Mutating a nanobody against Nocardia nitroreductase

The surface that the binder covers on Nocardia nitroreductase is made of several β-strands, a short loop between two of them, one side of a neighbouring helix and the C-terminal end of the chain shown. The binder is a nanobody (VHH) of 126 residues. All structures and outcomes here are model predictions, and none has been checked by experiment.

Target sequence: MALYRRTNGRVGGHLPAWPDARILLLDHVGAKSGTHRTSPLMYHADGDLIAVAASKAGQPTHPAWFHNLKANPDTTIRIGARSHPVRARVATDAERNLLWPKFIEFFPSYDFYQRHAGNRTIPIVILMLV

Starting nanobody: QVQLVESGGGLVQAGGSLRLSCAVSGRTSSRYSAGWFRQAPGKEREFVATISGSFGIPLYADSVKGRFTISRDTAKNMVFLQMNSLKIEDTALYYCAVKPPGRLGSPLSPRAWDYWGQGTQVTVSS

The two are predicted to dock like this:
């Protein structure tokens, strides 16, 4: 508790096995249920663009939060101690071609996830700060 | 500590083209985000286009999408705005802006941008 408060969320903002990974908390609303949910996601930031991958650790279906954001794209993310309103959109194929190598460079396990995702191309979602 | 100098503005007929340039100098990160904003007489400064630092992903206002292209030459520390199919409504003072990497803020908000040039006038005539 005290270390978390002193670090402004540095503890819990990283994965122990991948110390260079950065984690945000994504709020999303169930597309069918209307249930409010919060999911921890790895992200990459480029100024005002935050990108997350719908990897689901290489499983063959998209994660629920991906579908929820498509239905309700205006939401909130938390990075460290601060919450930010965002509007989500799916990256275009051209944008994904630019972003995916950066995700692999930052977190090489994404290459493994894509190889094991079956028929799906893992989408990238851009979270634009509003 | 960071200086931005815009150039390339001028008078152009509707349907014509202009290319704006922004020279970025001084002490800044090499991975800054850059943007173009404009201000017409009697209006607030508005977002035109941005280009992200590390990814180089452009974002455009709906009013200019398909007509304007933002680009950057990182070796020369220059930012460009190619403006095609210009309309009378594009008449404005155009500003270059930059912000360091890691700063979060909406690209639509001028308050989110740390450094500004003095602007270059674009006037589109019929």
């Amino acid at each position: 508790m005290a270390l978390y408060r002193r670090t402004n969320g540095r503890v819990g903002g990283h994965l122990p096995a991948w110390p260079d990974a950065r984690i945000l908390l994504l709020d999303h609303v169930g597309a069918k249920s209307g249930t409010h949910r919060t999911s921890p996601l790895m992200y990459h930031a480029d100024g005002d663009l935050i990108a997350v991958a719908a990897s689901k650790a290489g499983q063959p279906t998209h994660p629920a939060w991906f579908h929820n954001l498509k239905a309700n794209p205006d939401t909130t993310i938390r990075i460290g101690a601060r919450s930010h309103p965002v509007r989500a959109r799916v990256a275009t194929d051209a944008e994904r071609n630019l972003l995916w190598p950066k995700f692999i460079e930052f977190f090489p396990s994404y290459d493994f996830y894509q190889r094991h995702a079956g028929n799906r191309t893992i989408p990238i979602v851009i979270l634009m700060l509003v | 500590q960071v200086q931005l100098v815009e150039s390339g503005g001028g008078l152009v007929q509707a349907g014509g083209s202009l290319r704006l340039s922004c020279a970025v100098s001084g002490r800044t990160s090499s991975r800054y985000s850059a943007g173009w904003f404009r201000q017409a007489p009697g209006k607030e400064r508005e977002f035109v286009a941005t280009i992200s630092g590390s990814f180089g992903i452009p974002l455009y206002a709906d009013s200019v999408k398909g007509r304007f292209t933002i680009s950057r030459d990182t070796a020369k520390n220059m930012v460009f705005l190619q403006m095609n199919s210009l309309k009378i409504e594009d008449t404005a003072l155009y500003y270059c802006a930059v912000k360091p990497p890691g700063r979060l803020g909406s690209p639509l908000s001028p308050r989110a941008w740390d450094y500004w040039g003095q602007g270059t006038q674009v006037t589109v005539s019929s």

Residues are numbered sequentially along each chain, not by an antibody scheme. Every mutation is in the binder, and each step is made on the best design so far. The starting design has no reliably predicted position on the target.

1. The predicted effect of G53K+K99N on binding is negative. The pair puts a long, positively charged side chain on a flexible CDR2 glycine and swaps a CDR3 lysine for a shorter, neutral amide. Neither the start nor the variant is placed reliably, so contacts cannot explain the loss, and neither mutation can be blamed alone. The starting design stays.

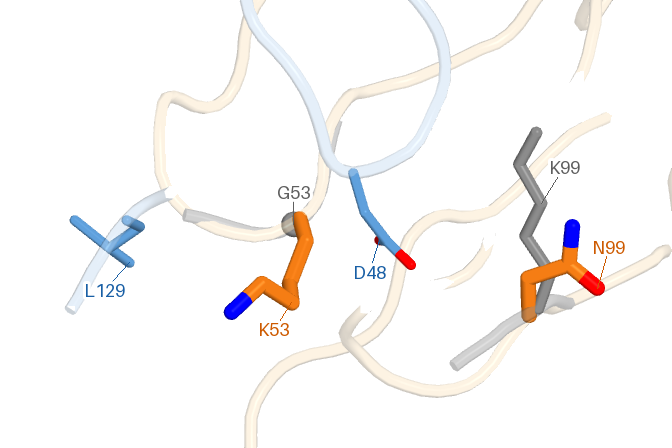
G53K+K99N near target D48 and L129, with the old binder laid onto the new pose, old side chains in gray, new ones in orange and target residues in blue. Dashes in these pictures mark polar contacts in a single prediction; a bond that most other predictions lack is treated as absent in the text.

2. Model output for S33D: impaired binding to the target. A small, neutral hydroxyl in CDR1 becomes a negatively charged carboxylate. The binding geometry remains uncertain, so the loss cannot be traced to any target residue. The binder keeps S33.

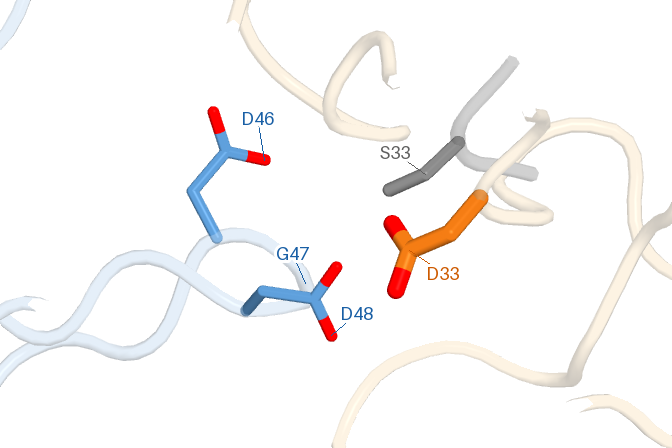
S33D, with target D46, G47 and D48.

3. The K99L variant is predicted to bind the target worse. Here the CDR3 lysine changes alone, giving up its charge for a branched hydrophobic side chain. Binder position 99 may prefer something long or positive, but there is no dependable model of the interface to support that inference. The mutation is dropped.

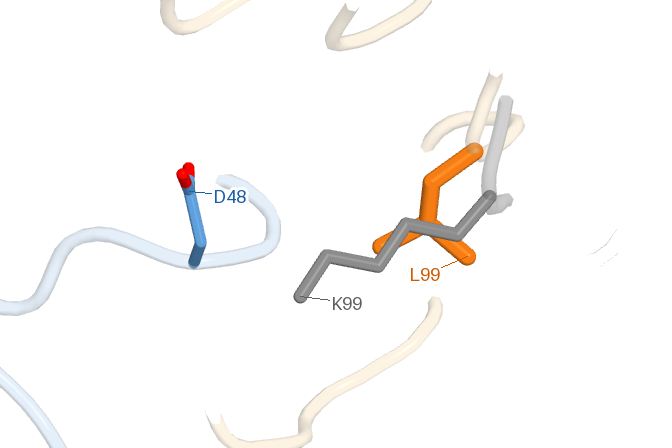
K99L, with target D48.

4. The binder with S33L+S54Y+L104N is predicted to underperform the best design so far. Serines in CDR1 and CDR2 become bulkier and more hydrophobic, while a CDR3 leucine turns polar. The model again settles on no clear arrangement, and the three effects cannot be separated. None of the mutations is kept.

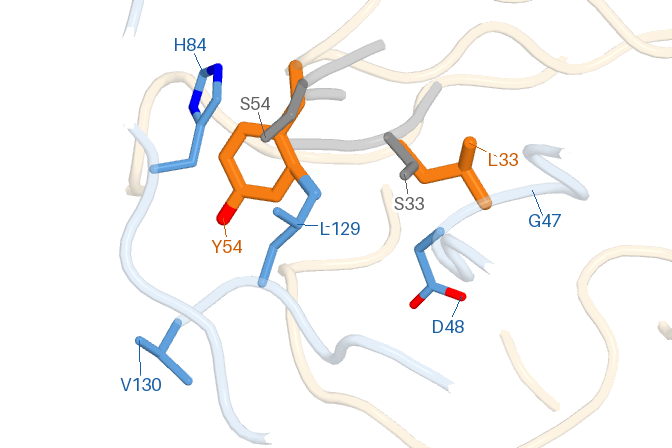
S54Y and S33L, with the old binder laid onto the new pose and target G47, D48, H84, L129 and V130 drawn.

5. It seems that G53A+K99Y, when placed in the best design so far, is unfavorable to predicted binding. Alanine restricts the CDR2 backbone more than glycine does, and tyrosine replaces the CDR3 charge with an aromatic ring. With the complex still poorly defined, the cause is unknown. The starting design remains the reference.

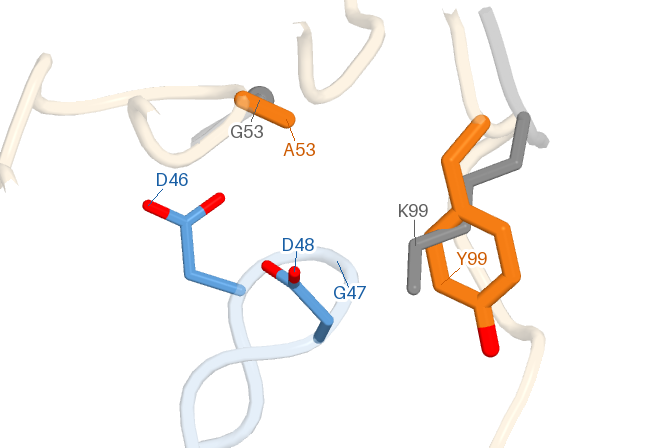
G53A+K99Y, with target D46, G47 and D48.

6. In the F55W variant, the binder's modelled hold on the target is stronger. The nanobody now takes a well-defined position, which it lacks with phenylalanine at this CDR2 site. Its W55 lies against target strand residues H44, A45, D46, L49 and A51 and against target helix residues L99 and K102, while its backbone hydrogen-bonds to target D46. The larger indole ring plausibly spans the space between strands and helix, burying enough surface to anchor the loop. F55W is carried forward.

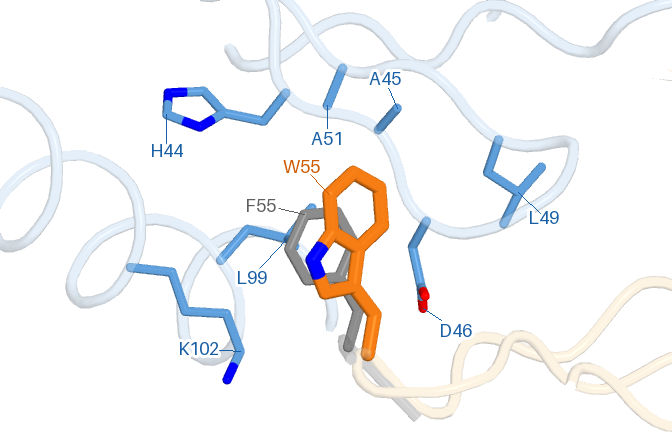
F55W among target H44, A45, D46, L49, A51, L99 and K102.

7. The computed effect of G105K+P107S on binding is positive. Before the change, the backbone of G105 in CDR3 hydrogen-bonds to target D48, and binder P107 rests against target D48 and M128. Afterwards, binder K105 only grazes target D48 and L129, but binder S107 hydrogen-bonds to D48 through both backbone and side chain. Serine offers a carboxylate two donors that proline lacks, an amide NH and a hydroxyl. That is a likely source of the gain, although neither mutation is made alone. The gain comes despite the loss of a salt bridge from binder K99 to target D48 and of contact between binder S52 and target L49. Both mutations are kept.

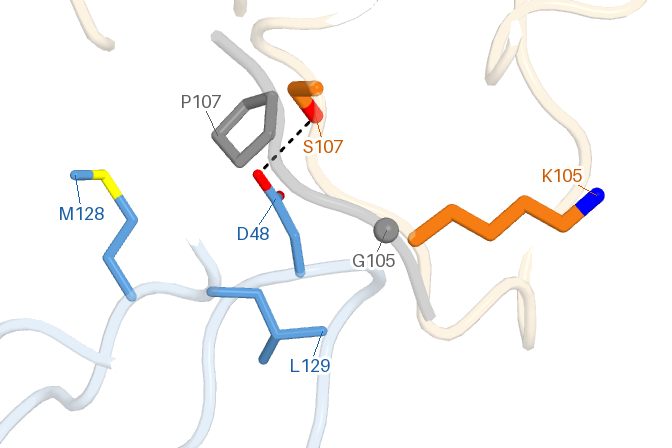
G105K+P107S, with target D48, M128 and L129.

8. Model output for K105L: essentially unaltered binding to the target. Leucine, like lysine, makes only glancing contact with target D48 and L129. A charged and a hydrophobic side chain serve about equally, which suggests that this CDR3 position is peripheral and that its positive charge contributes little. The binder keeps K105.

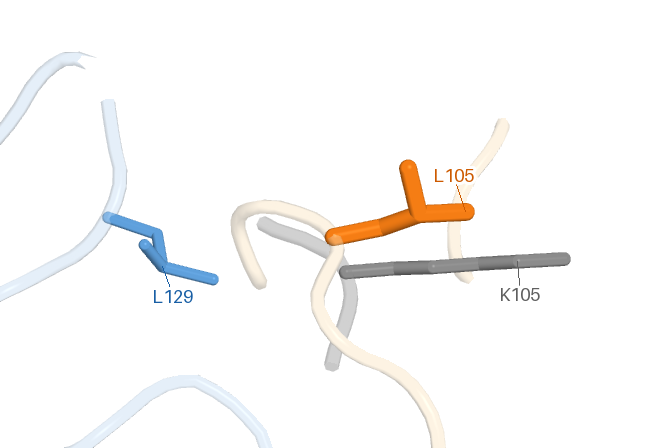
K105L, with target L129.

9. The W55F variant is predicted to bind the target far worse. Phenylalanine retains the backbone hydrogen bond to target D46 and still meets target H44, A45, D46, L49, L99 and K102, but it no longer reaches A51. The neighbours change little for so large a penalty. The likely reading is that the smaller ring occupies the same site but fills it less completely. The binder keeps W55.

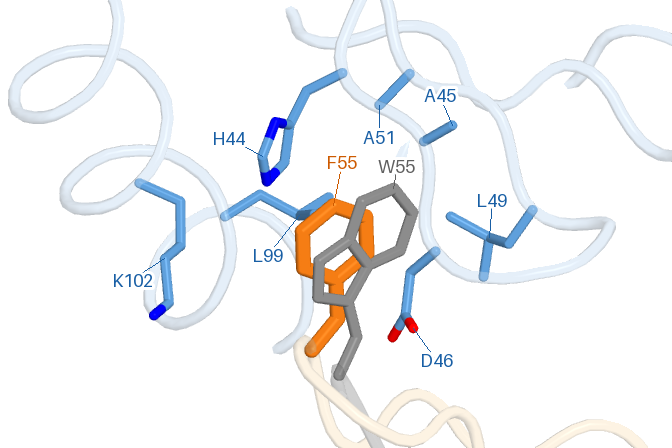
W55F among target H44, A45, D46, L49, A51, L99 and K102.

10. The binder with W55F+G102D+K105V+S106P is expected to underperform the best design so far by a wide margin. Its F55 loses the tryptophan's contacts with target A45 and A51. In CDR3, position 102 has no lasting target contact as either residue, and V105 brushes target D48 and L129 as lightly as lysine does. Binder P106 stays against target L129 and V130 but lacks the serine's hydrogen bond to the L129 backbone. Two new contacts, binder I57 with target L99 and a backbone hydrogen bond between binder P101 and target G47, do not compensate. Given step 9, W55F could account for the whole loss, so little is learned about the other three mutations. The set is dropped.

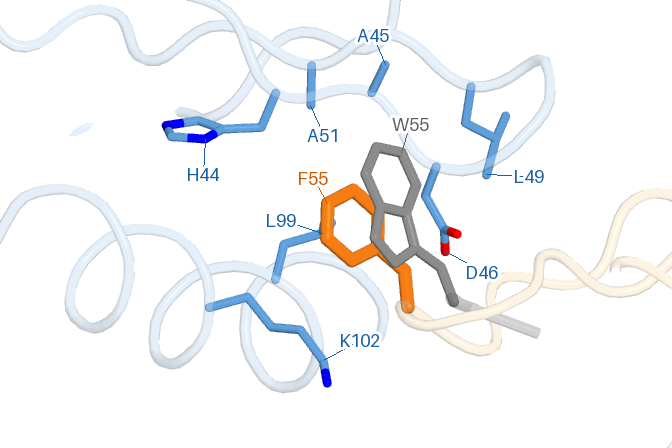
The W55F mutation of this set, with target H44, A45, D46, L49, A51, L99 and K102.

11. It seems that S54R+K99R+S106P+P110L, when placed in the best design so far, is favorable to predicted binding. In CDR2, R54 preserves the serine's packing and backbone hydrogen bond with target D46, and adds a hydrogen bond to the backbone of target A45. Arginine's reach and many donors suit such a bond. In CDR3, R99 gives up the lysine's faint contact with target D48, and position 110 makes no steady contact before or after. Binder P106 again lies against target L129 and V130 without the serine's hydrogen bond, so that bond appears dispensable here. The new bond from R54 is a plausible contributor, but no variant isolates it. All four mutations are carried forward.

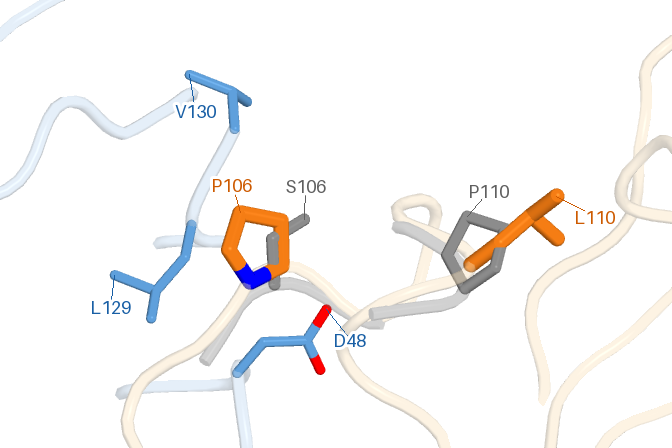
S106P and P110L, with target D48, L129 and V130.

12. In the W55F variant of this updated design, the binder's computed hold on the target is much weaker. The smaller ring loses target A45 and A51, and binder L59 comes away from target M128. Binder S52 gains contact with target D46, and binder I57 with target L98, without making up the difference. Contact with target A51 disappears in steps 9, 10 and 12 alike, which supports the inference that the tryptophan's extra reach matters. W55 stays.

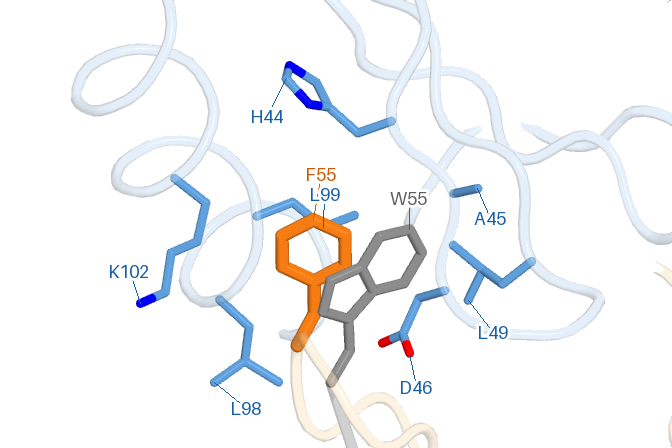
W55F, with target H44, A45, D46, L49, L98, L99 and K102.

13. The predicted effect of A34S+P100D+G102D on binding is positive. None of these positions, one in CDR1 and two in CDR3, touches the target consistently before or after. The changes appear elsewhere: binder R99 now lies against target G47, binder P101 forms a backbone-to-backbone hydrogen bond with the same glycine, and binder L104 loses contact with target L129. Replacing a proline and a glycine alters the shapes a loop can adopt, so CDR3 may sit better against the target loop. This explanation is indirect, and no single mutation can be credited. All three are kept.

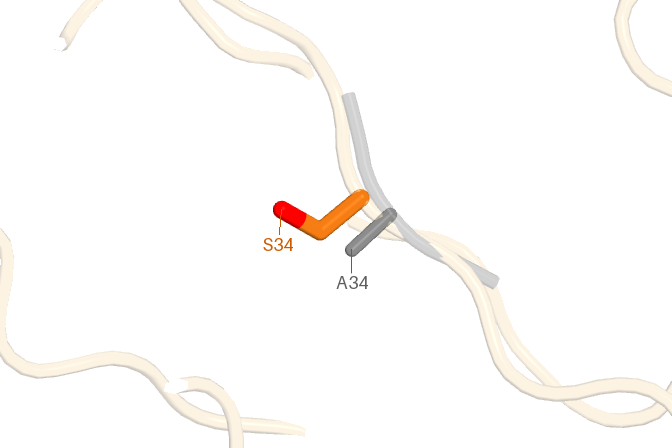
A34S, with no target residue close enough to be drawn.

14. Model output for I57M: impaired binding to the target. Isoleucine at this CDR2 position contacts target L49 and E95. Methionine keeps both and extends to target L98 and L99 on the helix, while binder S52 gains packing against target D46. The contacts therefore do not explain the loss. One possibility is that flexible methionine costs more to hold in place than the stiffer, β-branched isoleucine. The binder keeps I57.

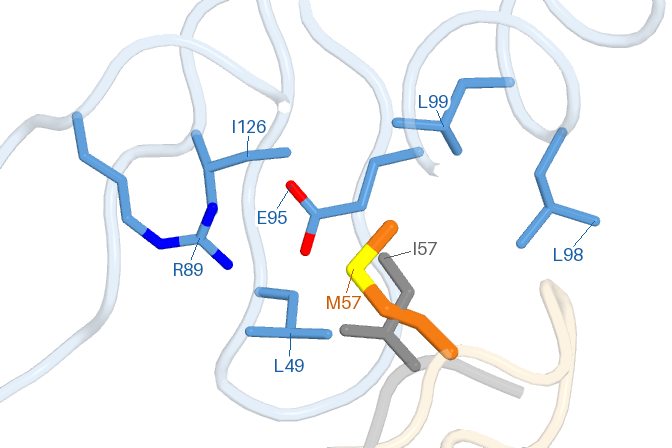
I57M, with target L49, R89, E95, L98, L99 and I126.

15. The P106F+S107R variant is predicted to bind the target far worse. In CDR3, F106 covers target L129 and V130, as proline does. Binder R107 keeps the backbone hydrogen bond to target D48, replaces the serine's side-chain bond with a salt bridge, and presses against target D48 and L49. Meanwhile, binder R99 loses target G47, and binder L104 loses target H84. Two adjacent bulky side chains may push the rest of CDR3 out of position, at a cost that the salt bridge cannot repay. Their separate effects are unknown, and both are dropped.

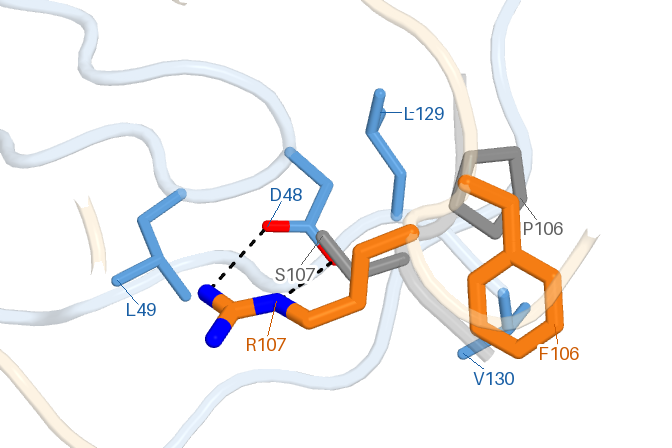
P106F+S107R, with target D48, L49, L129 and V130.

The best design overall is the one from step 13, which carries A34S+S54R+F55W+K99R+P100D+G102D+G105K+S106P+P107S+P110L. It is predicted to bind far better than the start, and its interface is modelled with confidence.

Final nanobody: QVQLVESGGGLVQAGGSLRLSCAVSGRTSSRYSSGWFRQAPGKEREFVATISGRWGIPLYADSVKGRFTISRDTAKNMVFLQMNSLKIEDTALYYCAVRDPDRLKPSLSLRAWDYWGQGTQVTVSS

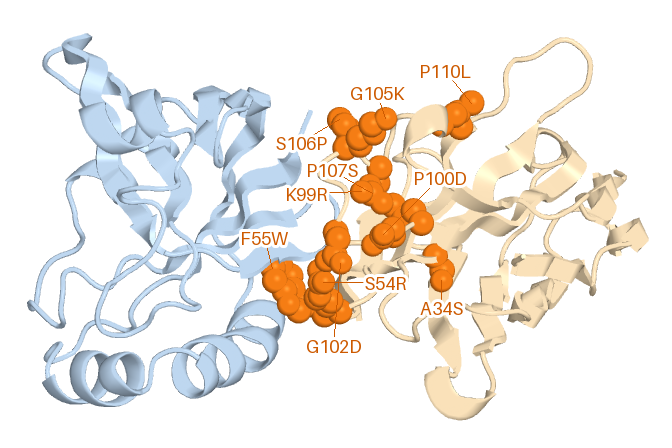
The whole final complex, with the target in pale blue, the binder in pale orange and the side chains that differ from the start as orange spheres.

Against this target, the predictions most clearly favor tryptophan at binder position 55, filling the space between target strand residues H44, A45, D46, L49 and A51 and helix residues L99 and K102. Beside it, they prefer isoleucine to methionine at binder position 57, against target L49 and E95.

The favored designs also form close hydrogen bonds along the target stretch from A45 to D48. In CDR2, the S52 side chain and the backbones of G53, R54 and W55 bond to target D46, and R54 also reaches the backbone of target A45. In CDR3, R99 and the P101 backbone meet target G47, and a small donor, serine at position 107, bonds to target D48. Nonpolar side chains complete the interface, with binder L104 on target I79 and H84, and binder P106 on target L129 and V130. These features rest on modelled contacts and grouped mutations, so each is less certain than the tryptophan. Binder position 105 accepts lysine or leucine about equally.

The predictions argue against shrinking binder position 55 to phenylalanine and against placing bulky residues at positions 106 and 107 together. They also warn against judging a mutation by added contacts alone, since both a wider reach onto the helix and a new salt bridge to target D48 come with weaker predicted binding.